User: The target is a Cyanobacteriota Fe-S metabolism associated domain-containing protein.

Target sequence: MSSSIDSLPPNLAKIVQRFKRATDPKRRYEQLIWYGQRLKEFPADDKLPENKVPGCVSQVYVIANLEDGKVVFQGDSDSQLTKGLVGLLIEGLNGLTSNEIVQLTPDFIQETGLNVSLTPSRANGFYNIFKTMQKKALECQPPTDE

Starting minibinder: SLAYRMIERMLADFPIISPSTRREIRRLIREAGDDKRAIDRALKRIRRVLERDARRRGLEGSPDYKEALILLEAIRKYFMQ

Predicted complex (target, then binder):
Amino acid sequence: MSSSIDSLPPNLAKIVQRFKRATDPKRRYEQLIWYGQRLKEFPADDKLPENKVPGCVSQVYVIANLEDGKVVFQGDSDSQLTKGLVGLLIEGLNGLTSNEIVQLTPDFIQETGLNVSLTPSRANGFYNIFKTMQKKALECQPPTDE
Amino acid sequence: SLAYRMIERMLADFPIISPSTRREIRRLIREAGDDKRAIDRALKRIRRVLERDARRRGLEGSPDYKEALILLEAIRKYFMQ
Repeated sequence: MSSSIDSLPPNLAKIVQRFKRATDPKRRYEQLIWYGQRLKEFPADDKLPENKVPGCVSQVYVIANLEDGKVVFQGDSDSQLTKGLVGLLIEGLNGLTSNEIVQLTPDFIQETGLNVSLTPSRANGFYNIFKTMQKKALECQPPTDE
Repeated sequence: SLAYRMIERMLADFPIISPSTRREIRRLIREAGDDKRAIDRALKRIRRVLERDARRRGLEGSPDYKEALILLEAIRKYFMQ
């Protein structure tokens, strides 16, 4: 098990460090807004039940594709804070391999301090978005048993 | 407008906010249009409207209302930078 920032993928480590330095809840929410506003428009044709994140109060969609062996996510939400959480995770995980994503533990979530700034139900939603992204990354891989 | 869209998403974050207060918040931000100073005034009024909603319901200590007020101020800063 590793919760050390030094063991995290580079983009994710930078995001965790930024949130750790922003101890004021307002500044954390300002950062979430900015990550959410960076999301590309989500493809309407992909707003399907199989792409919904379970266990979230708000509507959350996530898809994943492989580009040159690296996972590229797209996502969206109908709520402001959750849209920020999706944007944060996409910024941190895009460009990694499926194996790199699947092997991450959720410990970095606590390192951000967002679990203190968010309600328990929204903190749980953050975890569920991450777990769903890991599932989607695994599903991107072509079958290995022929 | 972007301000209206962000306030709609804030309202989606906080289902605890009463229906009448939601309608008033939507009216305030819609009336502001795209003018930065009007948006700032609307967001300040929305703060008072949220505080009143919490007070009338005895929910001033609620984590949900506290989170909504923090998010509202973060949205205001986003527009005023």

All structures and outcomes here are computed rather than measured, with each effect judged by comparing predicted interfaces.

What does A74L do to the binder?

Expert: A74, on the binder's fourth helix, rests against target Y29 and E30. With leucine there, the variant ranks far lower than the start. L74 also reaches target K26 and I33, but binder M6, I70 and L71 each lose a contact. Probably the space is too tight for leucine, and its bulk shifts the rest of the interface.

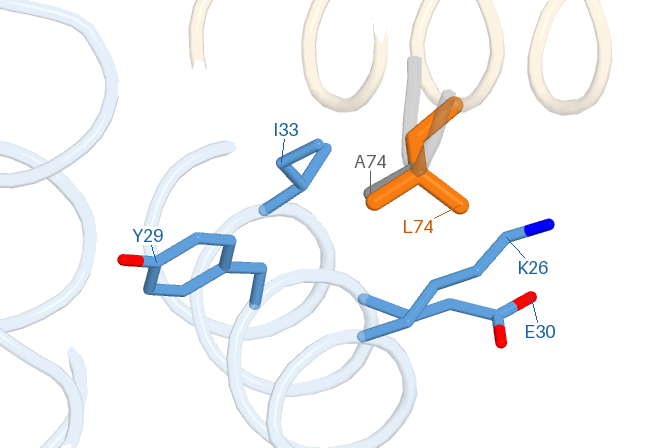
A74L is shown beside target K26, Y29, E30 and I33, with the old side chain gray, the new one orange and target residues blue. Dashes in these pictures mark polar contacts in a single prediction; only those that persist from model to model count as bonds in the text.

User: What about Q81R, at the binder's C-terminus?

Expert: Q81 only grazes target W34. The replacement leaves the ranking essentially unchanged, so the start remains the current lead. R81 finds no lasting partner, suggesting that this end of the chain contributes little.

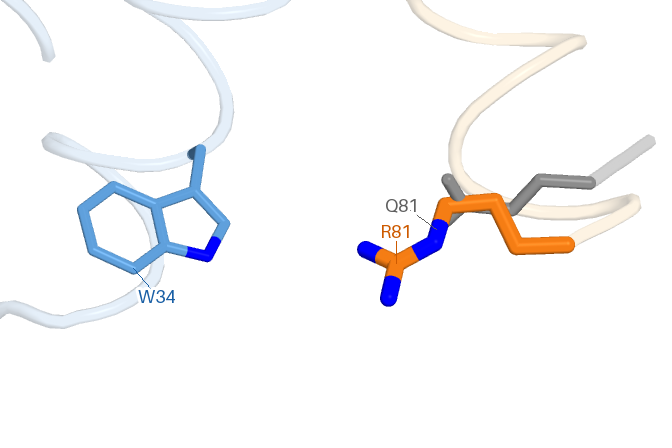
Q81R is shown with target W34.

User: How does M6Q fare?

Expert: M6, on the binder's first helix, lies against target Q80. Glutamine is predicted to weaken binding greatly. Q6 still meets Q80, and binder E67 even gains a hydrogen bond to the backbone of target T119, so the contacts do not explain the drop.

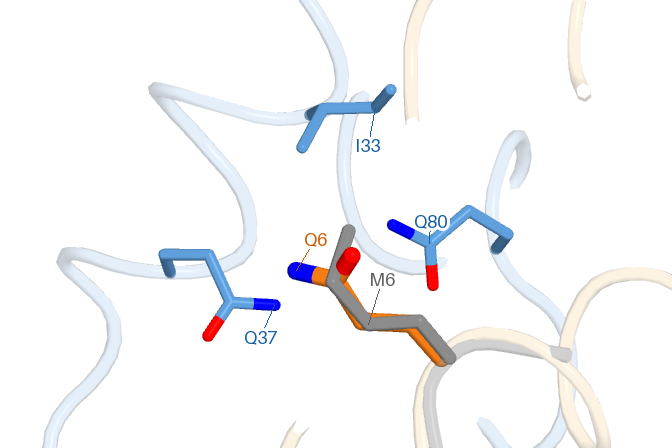
M6Q is shown near target I33, Q37 and Q80.

User: And R9L, a turn further along that helix?

Expert: R9 hydrogen-bonds to target Q37 and Q80 and lies along D78, S79, Q80 and the similarly charged K83. This variant ranks lower. Leucine keeps the contacts with target D78 through Q80 and a backbone-to-backbone hydrogen bond with Q80, but it cannot form side-chain hydrogen bonds. Losing them apparently outweighs any relief from charge repulsion.

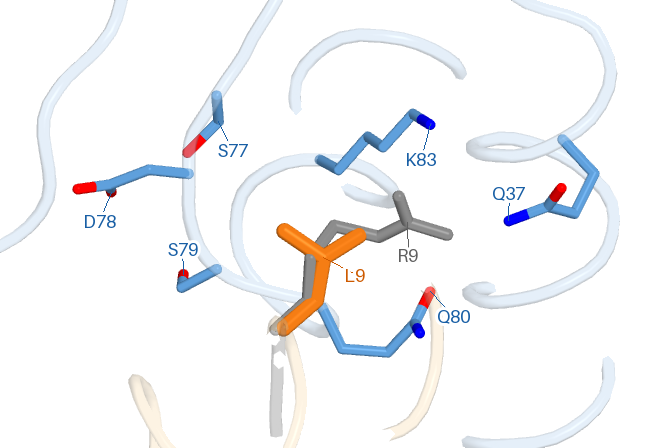
R9L is shown with target Q37, D78, S79, Q80 and K83.

User: What happens when M6Y and D13E are combined?

Expert: M6 touches target Q80, while D13 hydrogen-bonds to target S79 and the backbone of Q80 and L81, and forms a salt bridge with R122. The pair ranks far lower, and the binder cannot be reliably placed. Glutamate may be too long for the aspartate's network, or tyrosine too bulky, but their effects cannot be separated.

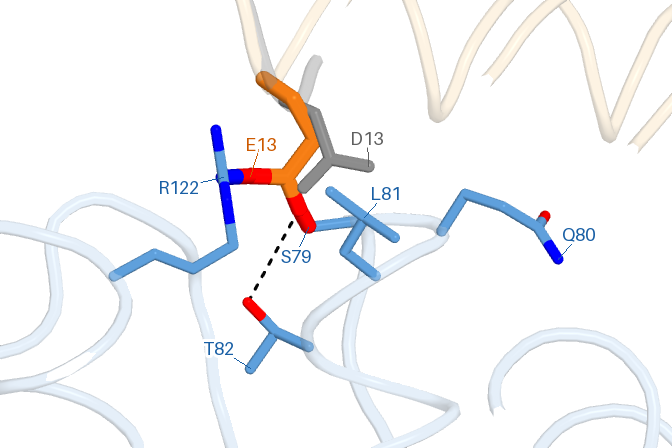
D13E is shown among target S79, Q80, L81, T82 and R122.

User: What does P63I do?

Expert: P63, early in the binder's fourth helix, has no persistent contact with the target. The variant ranks about level with the current lead and is not kept. Isoleucine also fails to engage the target, so its hydrophobic surface seems to go unused.

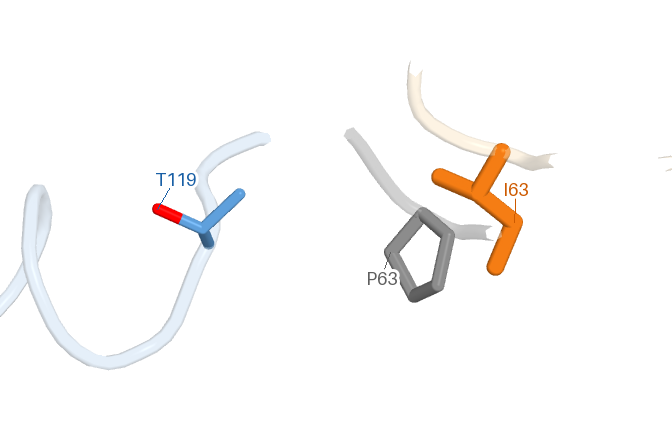
P63I is shown with target T119.

User: And D64E, next door?

Expert: D64 just brushes target T119. This replacement is predicted to strengthen binding, and the variant becomes the current lead. The contacts offer no clear reason: E64 keeps the negative charge but has no stable target partner, and binder E67 loses its hydrogen bond to target Y29.

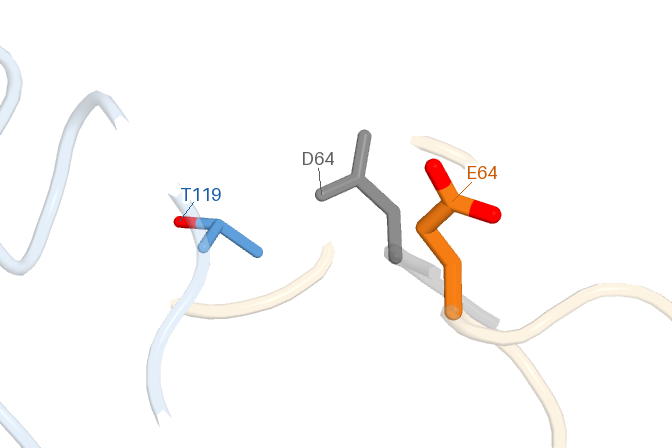
D64E is shown near target T119.

User: With E64 in place, how does K77S compare?

Expert: K77, late in the binder's fourth helix, forms a salt bridge with target E30 but also sits near the positive target K26. Serine ranks higher, so K77S joins D64E in the current lead. S77 stays against E30 and hydrogen-bonds to both E30 and K26. A neutral hydroxyl can donate and accept hydrogen bonds, which likely suits this pair of opposite charges while removing the repulsion.

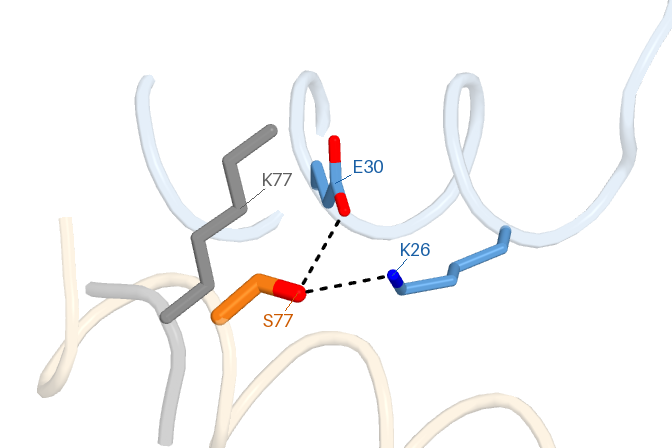
K77S is shown with target K26 and E30.

User: What about L2S together with S77K?

Expert: L2, on the binder's first helix, skims target Q37, and S77 has those bonds to target K26 and E30. Together the replacements are predicted to weaken binding. S2 remains peripheral and binder M6 gains contact with target Q37, while K77 touches E30 without either hydrogen bond. Their loss is the likely cause, given the previous comparison, though L2S may contribute.

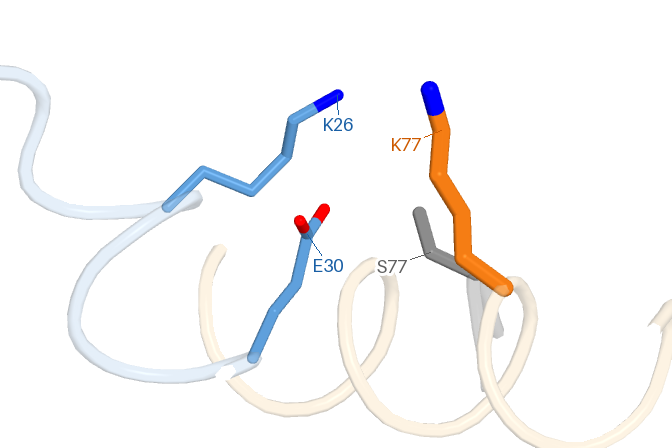
S77K is shown beside target K26 and E30.

User: How does E67I turn out?

Expert: E67, on the binder's fourth helix, makes a salt bridge with target R122 and a hydrogen bond to the backbone of T119. The variant ranks far below the current lead. No dependable arrangement of the complex emerges, so its contacts are unknown. Isoleucine can supply neither polar interaction, which plausibly accounts for the fall.

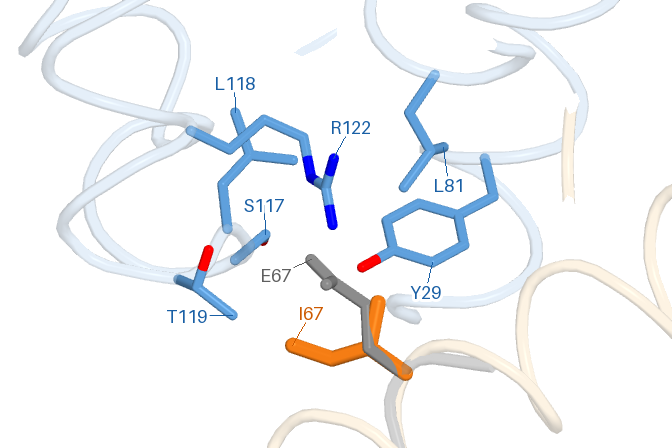
E67I is overlaid on the earlier design's pose, near target Y29, L81, T119 and R122.

User: What do D13R and Y78W do together?

Expert: D13 ties target S79, Q80 and L81 to the binder and pairs with target R122, while Y78, on the fourth helix, leans on target I33 and Q37. Predicted binding is much weaker, and the binder's placement is uncertain. A long, positive arginine facing R122 is a reasonable suspect, but the larger tryptophan could also be responsible.

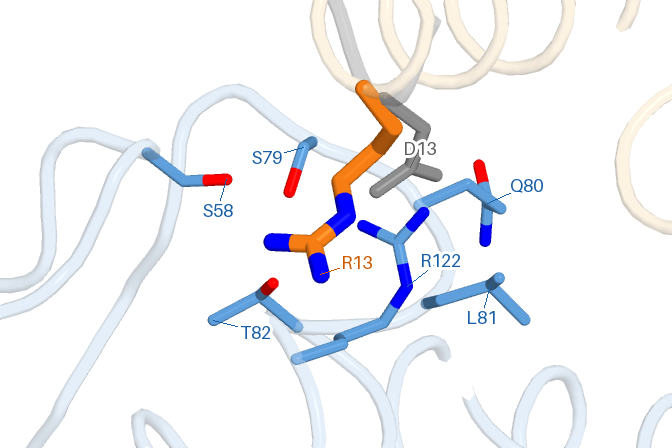
D13R is overlaid on the earlier design's pose, with target S58, S79, Q80, L81, T82 and R122.

User: What is the effect of I70A?

Expert: I70, midway along the binder's fourth helix, covers target P25, K26 and Y29. Alanine ranks lower. It reaches only Y29, so the larger hydrophobic side chain probably earns its place by burying more of this target helix.

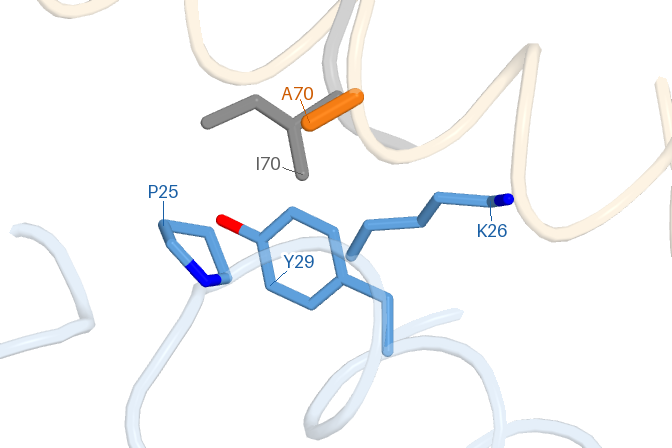
I70A is shown against target P25, K26 and Y29.

User: And R9T?

Expert: R9 spans target D78, S79, Q80 and K83, with hydrogen bonds to Q37 and Q80. Threonine is predicted to weaken binding sharply. T9 still bonds to Q80 but no longer reaches Q37 or K83, and binder M6 and A12 lose their respective contacts with target Q80 and S79. Taken with R9L, this suggests that the position benefits from both length and a polar tip.

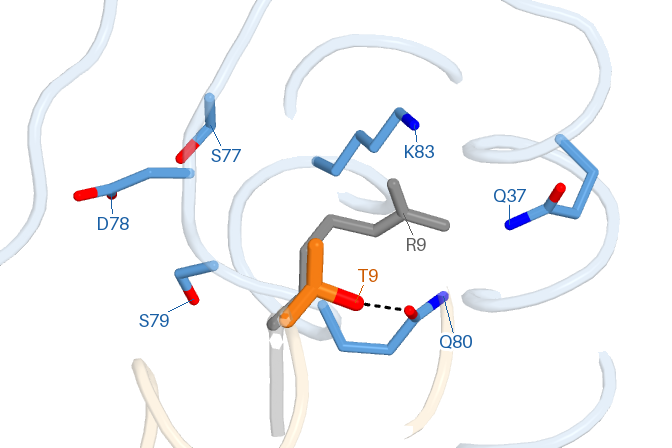
R9T is shown among target Q37, D78, S79, Q80 and K83.

User: How about threonine at another position, M6T?

Expert: M6 sits against target Q80 in the current lead. The ranking hardly moves, and methionine stays. T6 exchanges that contact for a hydrogen bond to target Q37, while binder L71 loses touch with Q80. The gain and losses may roughly cancel.

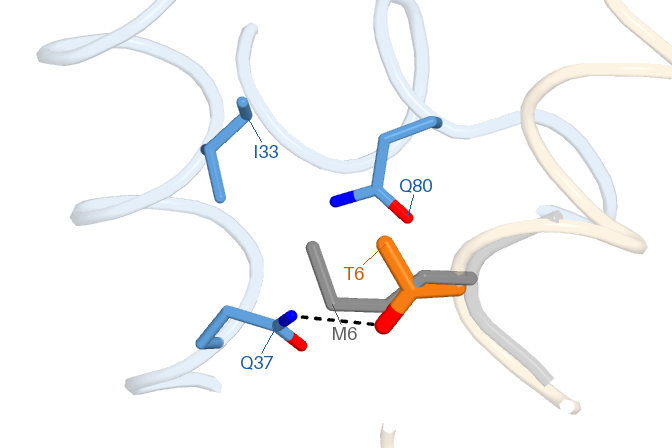
M6T is shown with target I33, Q37 and Q80.

User: What does A74V do?

Expert: The methyl group of A74 nestles against target Y29 and E30. Valine ranks far lower. Like leucine, it adds contacts with target K26 and I33, and this time binder S77 loses its hold on K26 and E30. Both larger residues cost contacts elsewhere, which suggests that alanine lets the helices approach closely.

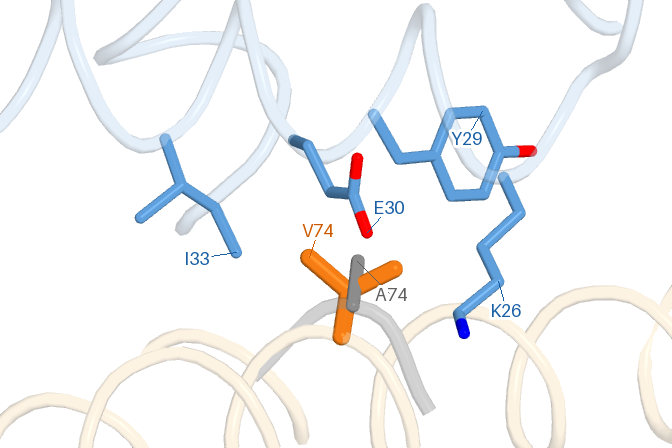
A74V is shown beside target K26, Y29, E30 and I33.

User: What comes of pairing M6L with F14A?

Expert: M6 contacts target Q80, and F14, in a binder loop, makes only glancing contact with target L81 and R122. This variant ranks higher, and both replacements enter the current lead. L6 lightly touches target I33, Q37 and Q80, and A14 has no regular partner. Elsewhere, binder E67 gains packing and another hydrogen bond with target T119, and binder Y78 meets target W34. The binder may settle better as a whole, though neither replacement can be credited alone.

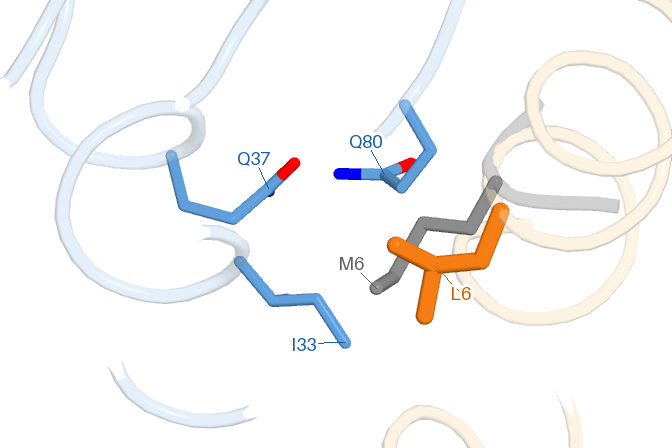
M6L is shown near target I33, Q37 and Q80.

User: On that background, how does P63V fare?

Expert: P63 now lies just within reach of target T119. The replacement is predicted to weaken binding. V63 sits more firmly against T119, but binder E67 loses its newly gained hydrogen bond to that residue. The added packing may come at the expense of a more useful polar interaction.

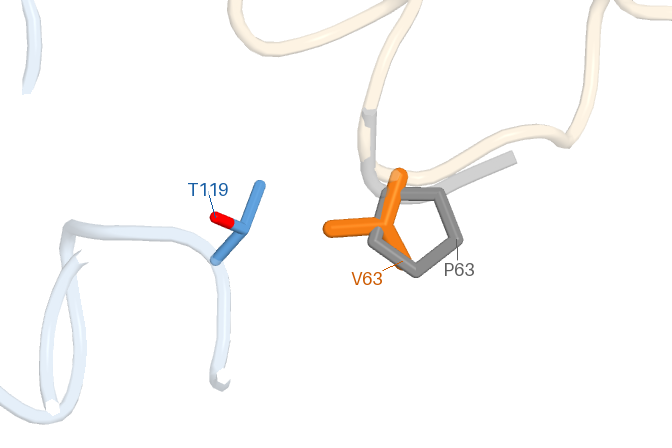
P63V is shown with target T119.

User: What about E67K with S77T?

Expert: E67 lies against target Y29, L81 and T119, hydrogen-bonds to T119 and pairs with R122, while S77 bonds to target K26 and E30. The combination ranks far lower and yields no trustworthy binding geometry. Reversing the charge beside R122 is a likely problem, although the extra methyl group of T77 cannot be ruled out.

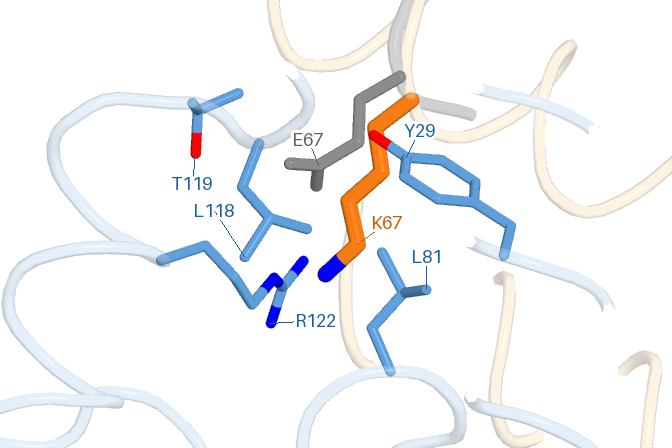
E67K is overlaid on the earlier design's pose, beside target Y29, L81, L118, T119 and R122.

User: And E67I alone, now that the binder carries L6 and A14?

Expert: Here E67 holds both the side chain and backbone of target T119, alongside its contacts with Y29, L81 and R122. Isoleucine is again predicted to weaken binding greatly. I67 retains only the Y29 contact, and binder D13 loses its packing against R122. Hydrophobic contact appears to be a poor substitute for the carboxylate's salt bridge and hydrogen bonds.

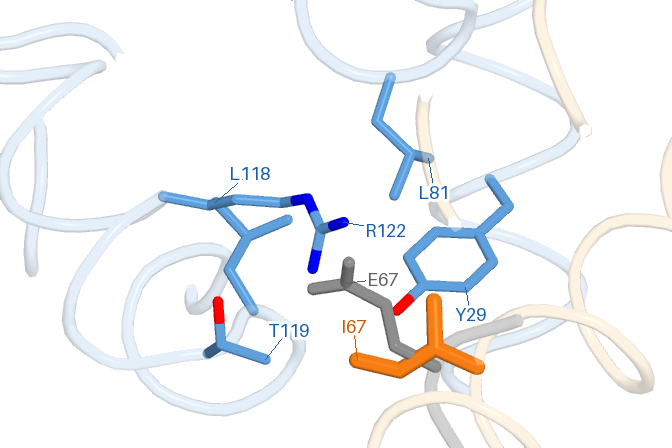
E67I is shown with target Y29, L81, L118, T119 and R122.

User: Which design ranks highest overall?

Expert: The variant carrying M6L, F14A, D64E and K77S does. It ranks far higher than the start, and its interface is predicted with confidence.

Its sequence is: SLAYRLIERMLADAPIISPSTRREIRRLIREAGDDKRAIDRALKRIRRVLERDARRRGLEGSPEYKEALILLEAIRSYFMQ

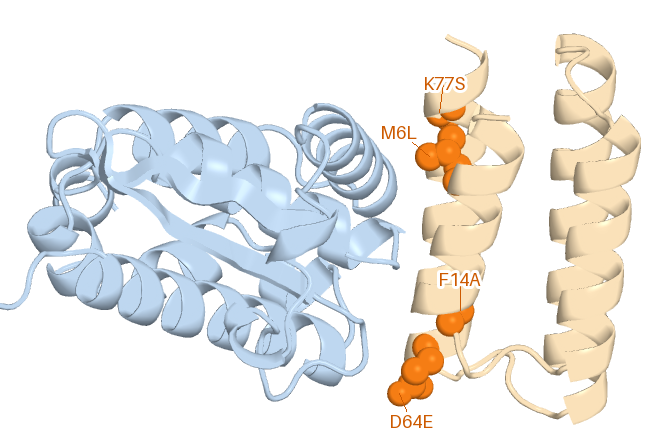
The whole final complex is shown with the target pale blue, the binder pale orange and the side chains that differ from the start as orange spheres.

User: What does this target want from a binder?

Expert: The predictions favor polar anchors around a closely fitted hydrophobic patch. On the binder's first helix, they favor arginine at 9, long enough to hydrogen-bond to target Q37 and Q80. Aspartate at 13 links target S79, Q80 and L81 with R122, though it is only ever replaced alongside another residue. On the fourth helix, glutamate at 67 is strongly preferred to isoleucine for engaging target T119 and R122.

Against the target helix running from P25 to Q37, the favored binder has a sizeable hydrophobic residue at 70, a small alanine at 74 and a neutral serine at 77 that bonds to target K26 and E30. Binder L71, I75 and Y78 cover target I33 and its surroundings, but no variant isolates their contributions. Binder E64, and L6 together with A14, are also favored, for less evident reasons.

The predictions argue against bulk at binder position 74, shorter side chains at 9 or 70, glutamine at 6, lysine at 77 and loss of the acidic groups facing target R122. They also suggest judging a replacement across the whole interface, since a side chain can gain contacts while its neighbours lose more valuable ones.